Side-chain requirements of a minibinder against a primosomal protein N' domain

A tryptophan stands out from a helix of the target, the primosomal protein N' 3' DNA-binding domain-containing protein of Candidatus Margulisiibacteriota. Around it lie tyrosines, aliphatic side chains and nearby loops, against which a 73-residue minibinder lays two helices. Every structure and outcome described here is a computer prediction, and none is a laboratory measurement.

Target sequence: MKFVEVLINKSKIYTYQVPAHLEKDILVGSEIEVPLRSKQTIGYVLNFVPTPEFPTKDISQIKRAARVFDEALVKLAEWMAQYYRCYLSTALKAILPKEK

Starting binder: SSKEERREYLKAQLAALRKLEKEVMRYFMSRYEKYSKSGDKEGLKEAMKQMEEVNKLFQEVIRSIEKELEELQ

The predicted pose of the binder on its target:
């Protein structure tokens, strides 16, 4: 079983279980859809974590075939967030290409 | 093609990273000048160490993107 930390709403990080049928496709930096408070929302996979001691919901689907970033970009974003004392999402937004 | 879309995305990501790298290095140059003028030797050492750390992280990301671009040729 695989579990991931998912960045939602610029600053919130929640843990979700990866369903078996997605395990081969899920990556750090995957853009995914997850349930949050009775609705589906977009999130980004930050890392894989050990089985949590609390119940989790499942990832609903992977939204894009290719990941938006990789592990190296997460490390840079984490360093910048710590250094500038900002949210990780703020650091990621500064690094990633702007959407039109 | 999806391959061309991925290539264009990675090129855009690389451009954004190089712009950010330039801005971050400018920020560290400003810090360096401030500590140099004030004679703060410990601040200088810390700024240089932090600049080395972040530069290494920038190069790792840039290399990763460039490697993927080469594989998409």
């Amino acid at each position: 079983m695989k579990f991931v930390e998912v960045l939602i709403n610029k600053s919130k990080i929640y843990t979700y279980q990866v369903p078996a049928h997605l395990e081969k496709d899920i990556l750090v930096g995957s853009e995914i859809e997850v349930p949050l408070r009775s609705k589906q929302t977009i999130g980004y996979v930050l890392n894989f974590v050990p089985t949590p001691e609390f119940p989790t919901k499942d990832i609903s689907q992977i939204k894009r075939a290719a990941r938006v970033f990789d592990e190296a970009l997460v490390k840079l974003a984490e360093w910048m967030a710590q250094y500038y004392r900002c949210y990780l999402s703020t650091a990621l937004k500064a690094i990633l290409p702007k959407e039109k | 093609s999806s391959k061309e879309e991925r290539r264009e995305y990675l090129k855009a990501q690389l451009a954004a990273l190089r712009k950010l790298e330039k801005e971050v290095m400018r920020y560290f140059m400003s810090r360096y000048e401030k500590y140099s003028k004030s004679g703060d030797k410990e601040g200088l050492k810390e700024a240089m160490k932090q600049m080395e750390e972040v530069n290494k992280l920038f190069q790792e990301v840039i290399r990763s993107i460039e490697k993927e671009l080469e594989e998409l040729q």

The tryptophan is W79. Each step makes substitutions in the baseline, the best binder so far, and is compared with it. Residues numbered 66 and above are the target's unless stated otherwise, and lower numbers are the binder's.

In the first step, A16->V/L57->V is predicted to be highly detrimental to binding. L57, on the binder's second helix, lies against K75, L76 and W79, while A16, on the first, only grazes I95. The variant has no reliable pose. Valine may be too short to span the leucine's patch, although this pair alone cannot assign the blame.

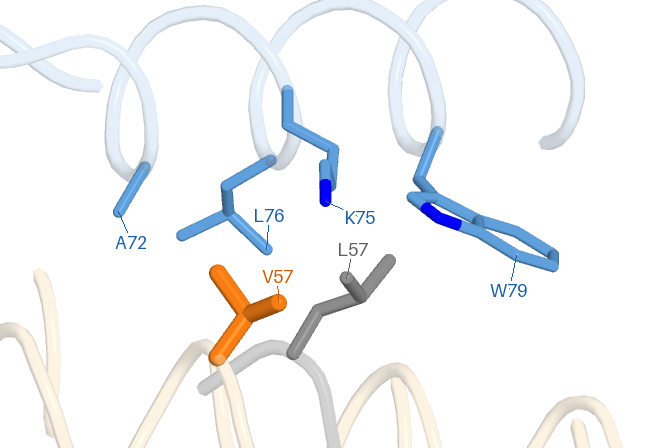
L57->V beside target A72, K75, L76 and W79, with the old side chain gray, the new one orange and the target's residues blue. Each close-up shows one of several predicted models, with close polar atoms joined by dashes; the text counts only contacts that most of the models share.

With R6->E/F58->Y, predicted affinity falls sharply. R6 rests on A66 and hydrogen-bonds to the backbone of R67, and F58 lies on L76. No dependable complex emerges. Glutamate cannot donate that hydrogen bond, and tyrosine brings a hydroxyl to a nonpolar contact, so either could be responsible.

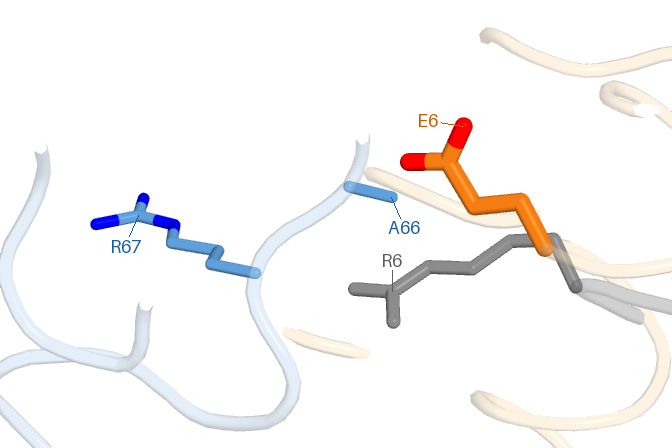
R6->E near target A66 and R67.

The binder with V24->T/Q50->H is predicted to outbind the baseline. On the second helix, Q50 contacts Y83, whereas H50 reaches both Y83 and W79, plausibly because a flat ring suits these aromatic neighbours. T24, like the valine, only brushes M80 and Y84, and R31 loses its hydrogen bond to Y83. Histidine is the likelier contributor, but it is not tested alone. Both substitutions enter the baseline.

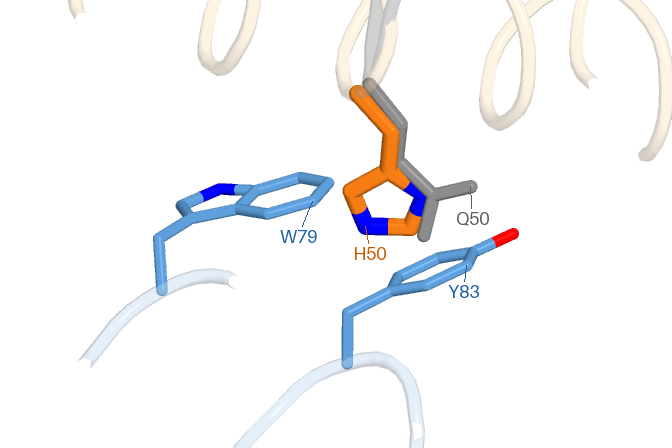
Q50->H with target W79 and Y83.

Against this new baseline, A16->V/V61->A binds better in the prediction. V16 settles onto I95, which alanine only skimmed. A61 keeps A72 but gives up the valine's contacts with L73 and L76. Meanwhile Q13 gains a hydrogen bond to the I95 backbone and contact with L96, and L20 leaves I95. More bulk on one helix and less on the other may seat the binder better, and both changes are carried forward. The result also points to L57->V as the liability in the first step.

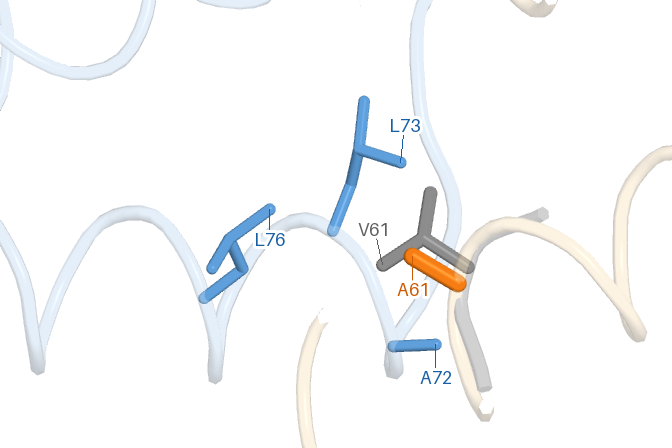
V61->A with target A72, L73 and L76.

When L17->V/E53->Q is present, the binder's hold is expected to stay about the same. Q53 packs against W79 and hydrogen-bonds to it as glutamate does, suggesting that the charge is dispensable. V17 largely withdraws from L73. New contacts of Q13 with L73 and Y9 with V68 may offset this, along with the loss of those of F58 with M80 and A61 with A72. The baseline is unchanged.

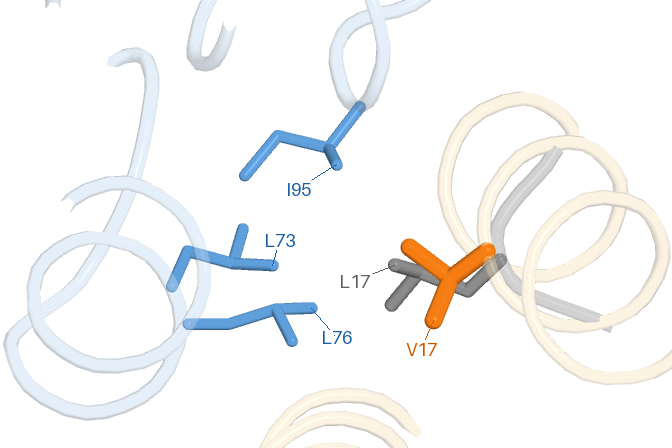
L17->V among target L73, L76 and I95.

L20->G/L57->K greatly lowers predicted affinity. The leucines cover M80 and the patch formed by K75, L76 and W79, respectively, and without them no credible pose is found. Glycine removes a side chain and tends to weaken helices, while lysine would bring positive charge close to K75.

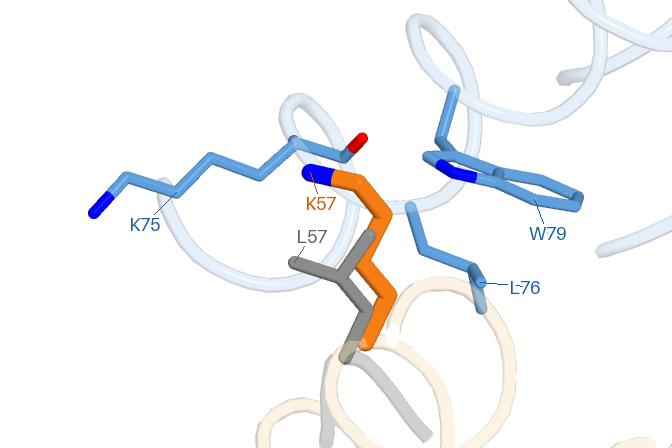
L57->K beside target K75, L76 and W79.

Applied to the baseline, L17->Y/E53->D is predicted to harm binding severely, and the binder cannot be placed with confidence. Tyrosine may crowd the space where L17 meets L73. Aspartate keeps the charge of E53 but is one carbon shorter, and may fail to reach W79.

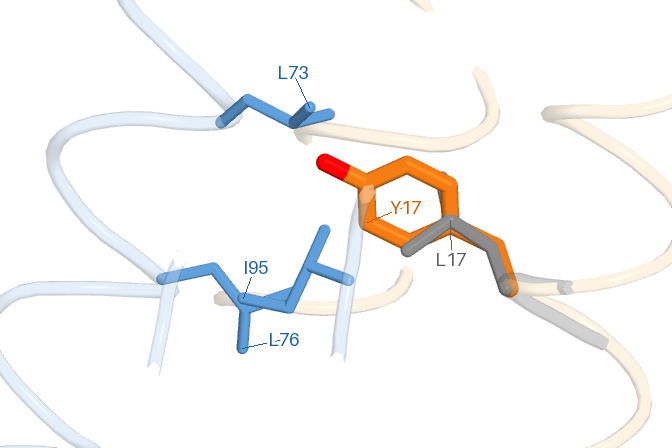
L17->Y among target L73, L76 and I95.

For L20->F/S64->F, computed affinity drops steeply. L20 lies on M80, and S64 hydrogen-bonds to D70. The variant's placement is uncertain, but phenylalanine cannot make the serine's bond, and either ring may be too large for its position.

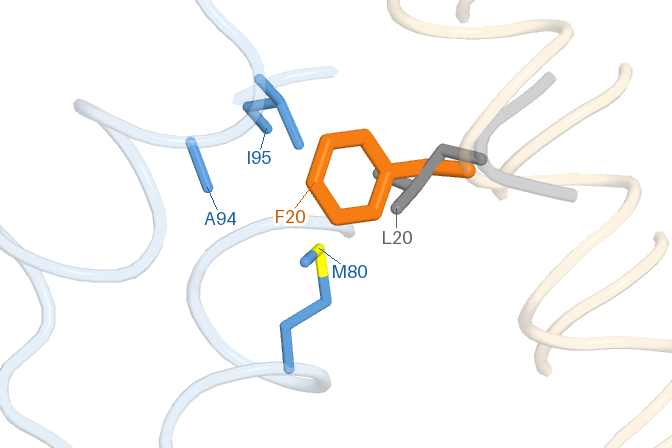
L20->F near target M80, A94 and I95.

The binder with L17->F/F28->I is expected to fall far short of the baseline, and it lacks a trustworthy pose. Isoleucine removes the ring that F28, on the first helix, sets against W79 and Y83. Phenylalanine again puts an aromatic group where L17 meets L73, consistent with crowding, though both aromatic variants at 17 carry a second substitution.

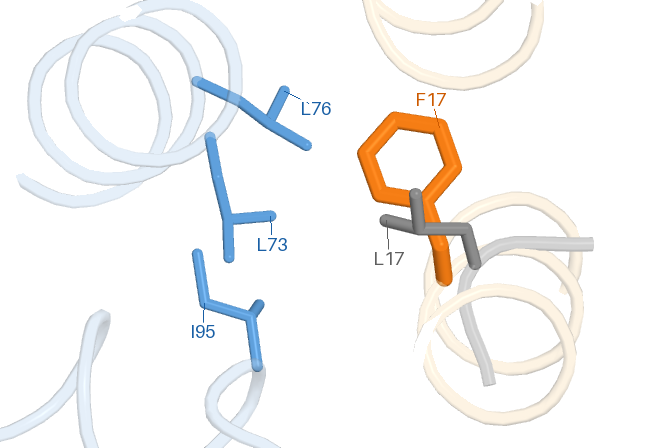
L17->F among target L73, L76 and I95.

Relative to the baseline, Q13->F/L17->I is predicted to bind much worse, with no well-defined complex. Q13 runs along L96 and P97 and bonds to the I95 backbone, a polar interaction that a phenyl ring cannot supply. Isoleucine is the milder change, altering only the branching of the side chain facing L73.

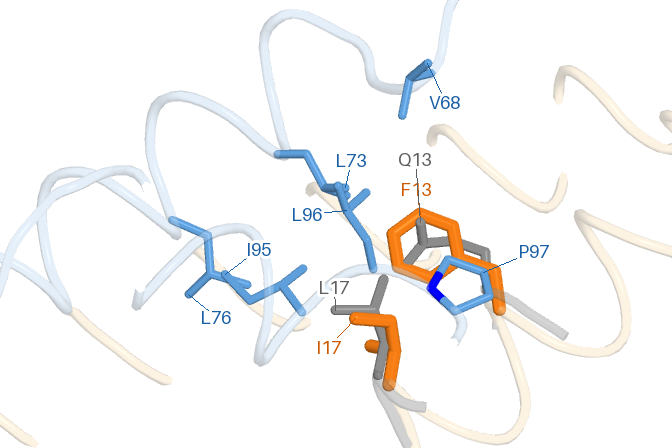
Q13->F/L17->I with target V68, L73, L76, I95, L96 and P97.

With F28->W/R31->W in place, the modelled hold loosens greatly. W28 still lies on W79 and Y83, while W31 makes no lasting contact where arginine grazed Y83. F58 loses M80, but Y9 gains V68 and L20 regains I95. These small exchanges do not explain so large a decline.

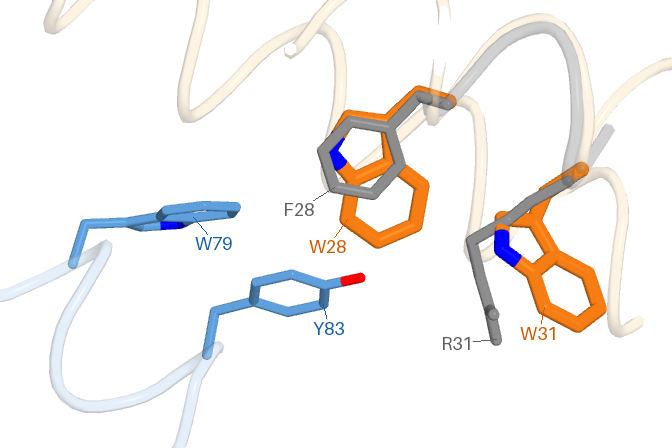
F28->W/R31->W against target W79 and Y83.

V54->T/L57->N reduces predicted affinity by a wide margin. T54 scarcely reaches W79, on which valine rested, and N57 retains L76 and W79 but loses K75. F28 also leaves W79, Q13 leaves L96, and Y27 loses a hydrogen bond to Y83. New bonds from T24 to Y84 and R31 to Y83 apparently do not compensate, suggesting that the tryptophan is better served by nonpolar cover.

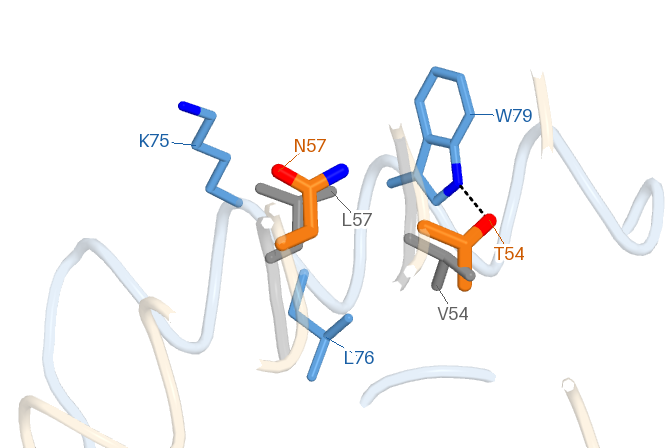
V54->T/L57->N with target K75, L76 and W79.

R6->H/A61->F is predicted to be detrimental to binding. The binder adopts a different pose, in which H6 has no stable partner, having lost A66 and R67, and F61 lies on W79, M80 and Y84, away from A72. The ring may simply not fit where alanine sat.

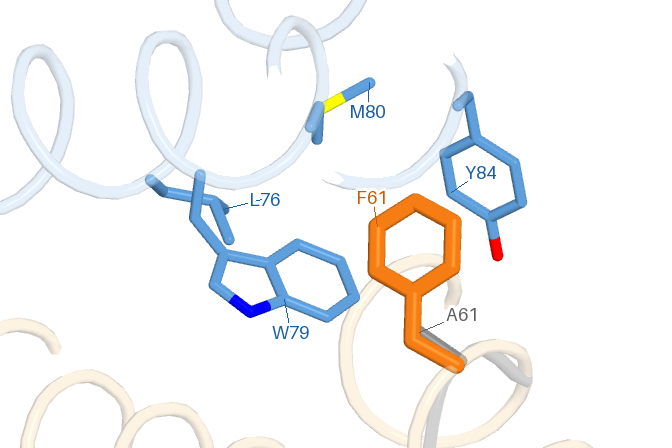
A61->F with target L76, W79, M80 and Y84, the old binder laid onto the variant's pose.

Under V16->I/E53->R, expected affinity declines markedly. The binder again sits differently: I16 leaves I95 and only skims W79, while R53 abandons W79 for backbone hydrogen bonds with A94 and L96. These bonds belong to a rearranged complex, so they say little about what suits the original one.

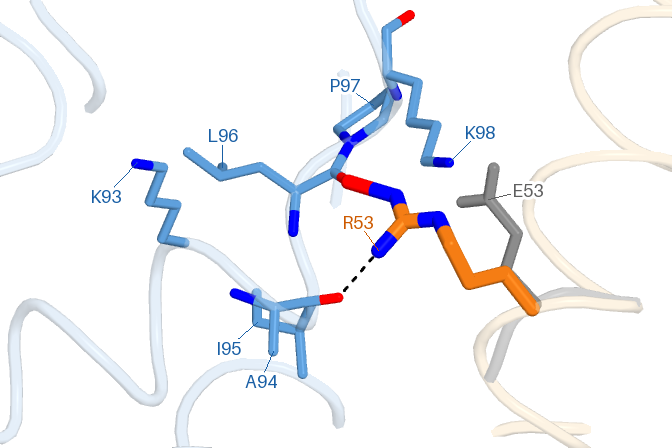
E53->R with target residues K93 through K98, the old binder laid onto the variant's pose.

The binder with R6->W/F58->A is predicted to underperform the baseline badly. W6 packs on A66 and R67 but lacks the backbone hydrogen bond. A58 hardly reaches L76 and loses M80, probably leaving a gap where the phenyl ring lay. A new salt bridge between the binder's E68 and the target's R67 does not rescue the variant.

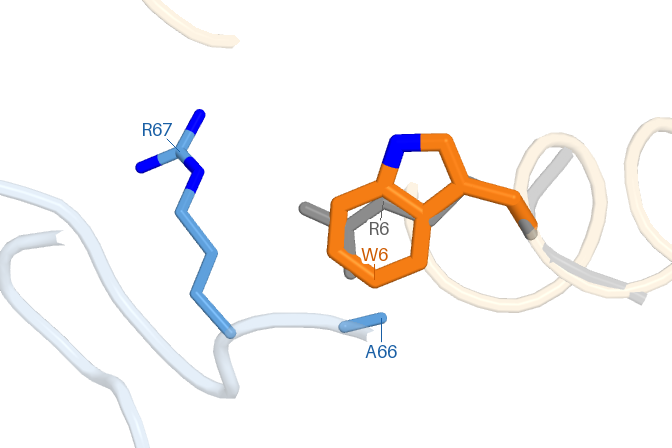
R6->W beside target A66 and R67.

Compared with the baseline, L17->I/E60->R binds about equally well in the prediction and is not adopted. I17 keeps L73 and adds I95, while R60, like glutamate, stays at the fringe of A72. Y9 gains V68 and Q13 gains L73, but A61 loses A72. Since isoleucine is tolerated here, Q13->F probably caused the earlier decline of Q13->F/L17->I.

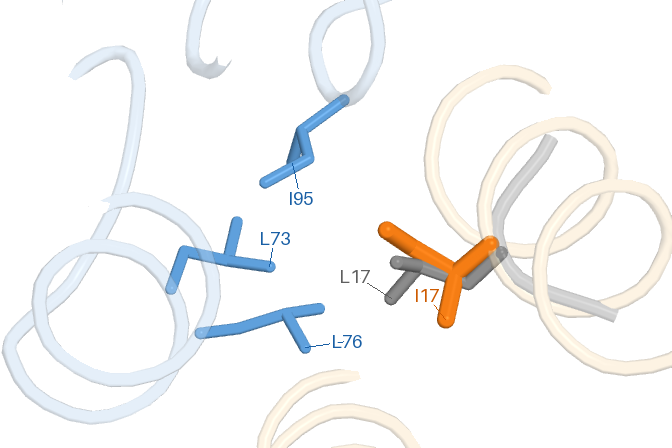
L17->I among target L73, L76 and I95.

Given A12->D/F28->Y, the binder's hold is expected to weaken greatly. The pose shifts, and D12 nearly loses P97, against which alanine packed. Y28 retains W79 and Y83, but F58 comes away from M80. A carboxylate is a poor partner for a proline ring, though the added hydroxyl at 28 may also contribute.

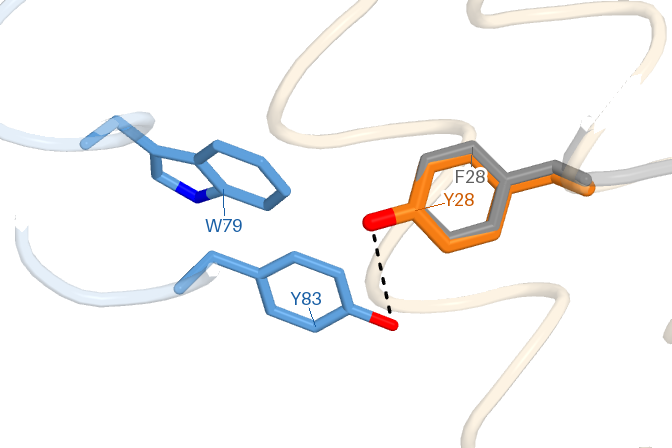
F28->Y against target W79 and Y83.

Q13->K/F58->M lowers predicted affinity. In a different pose, K13 leaves the loop from I95 to P97, packs on W79 and Y83, and hydrogen-bonds with W79 and Q82. M58 keeps L76 but not M80. The move is consistent with glutamine helping to position the first helix, although methionine may share responsibility.

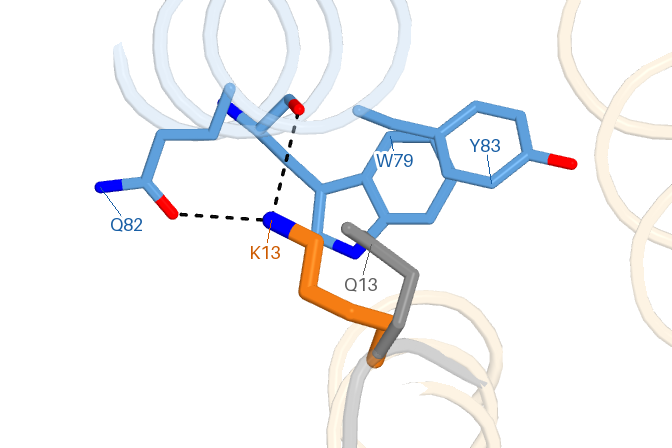
Q13->K with target W79, Q82 and Y83, the old binder laid onto the variant's pose.

The best design therefore carries A16->V/V24->T/Q50->H/V61->A. It is predicted to bind far better than the starting binder, and its interface is modelled with confidence.

Final binder: SSKEERREYLKAQLAVLRKLEKETMRYFMSRYEKYSKSGDKEGLKEAMKHMEEVNKLFQEAIRSIEKELEELQ

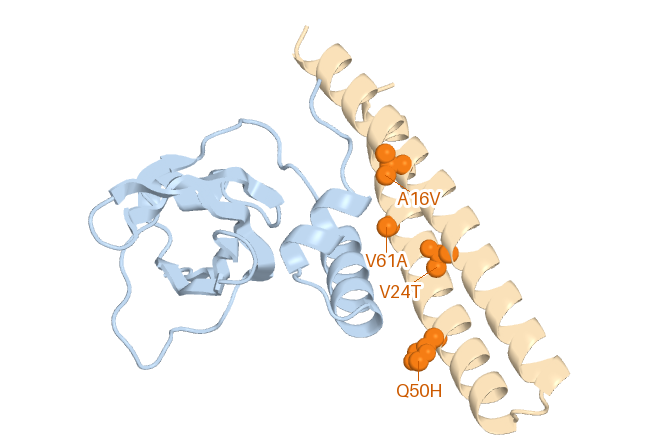
The final complex, with the target pale blue, the binder pale orange and the side chains that differ from the start as orange spheres.

The predictions favor a binder that encloses the target's W79 and Y83 with rings at Y27, F28 and H50, nonpolar side chains at V54 and L57, and glutamate or glutamine at 53. The adjoining hydrophobic surface appears to suit F58 on L76 and M80, L20 on M80, a small A61 on A72, and leucine, isoleucine or valine at 17 near L73. Along the target's loops, the favored arrangement has A12 on P97, V16 on I95, backbone hydrogen bonds from R6, Y9 and Q13, and S64 bonded to D70.

The same predictions argue against shorter or polar residues at 57, polar ones at 12 and 54, aromatic ones at 13, 17, 20 and 61, aspartate or arginine at 53, and the replacements tried for R6, F28 and F58. Because all substitutions come in pairs, these preferences remain inferences about individual positions.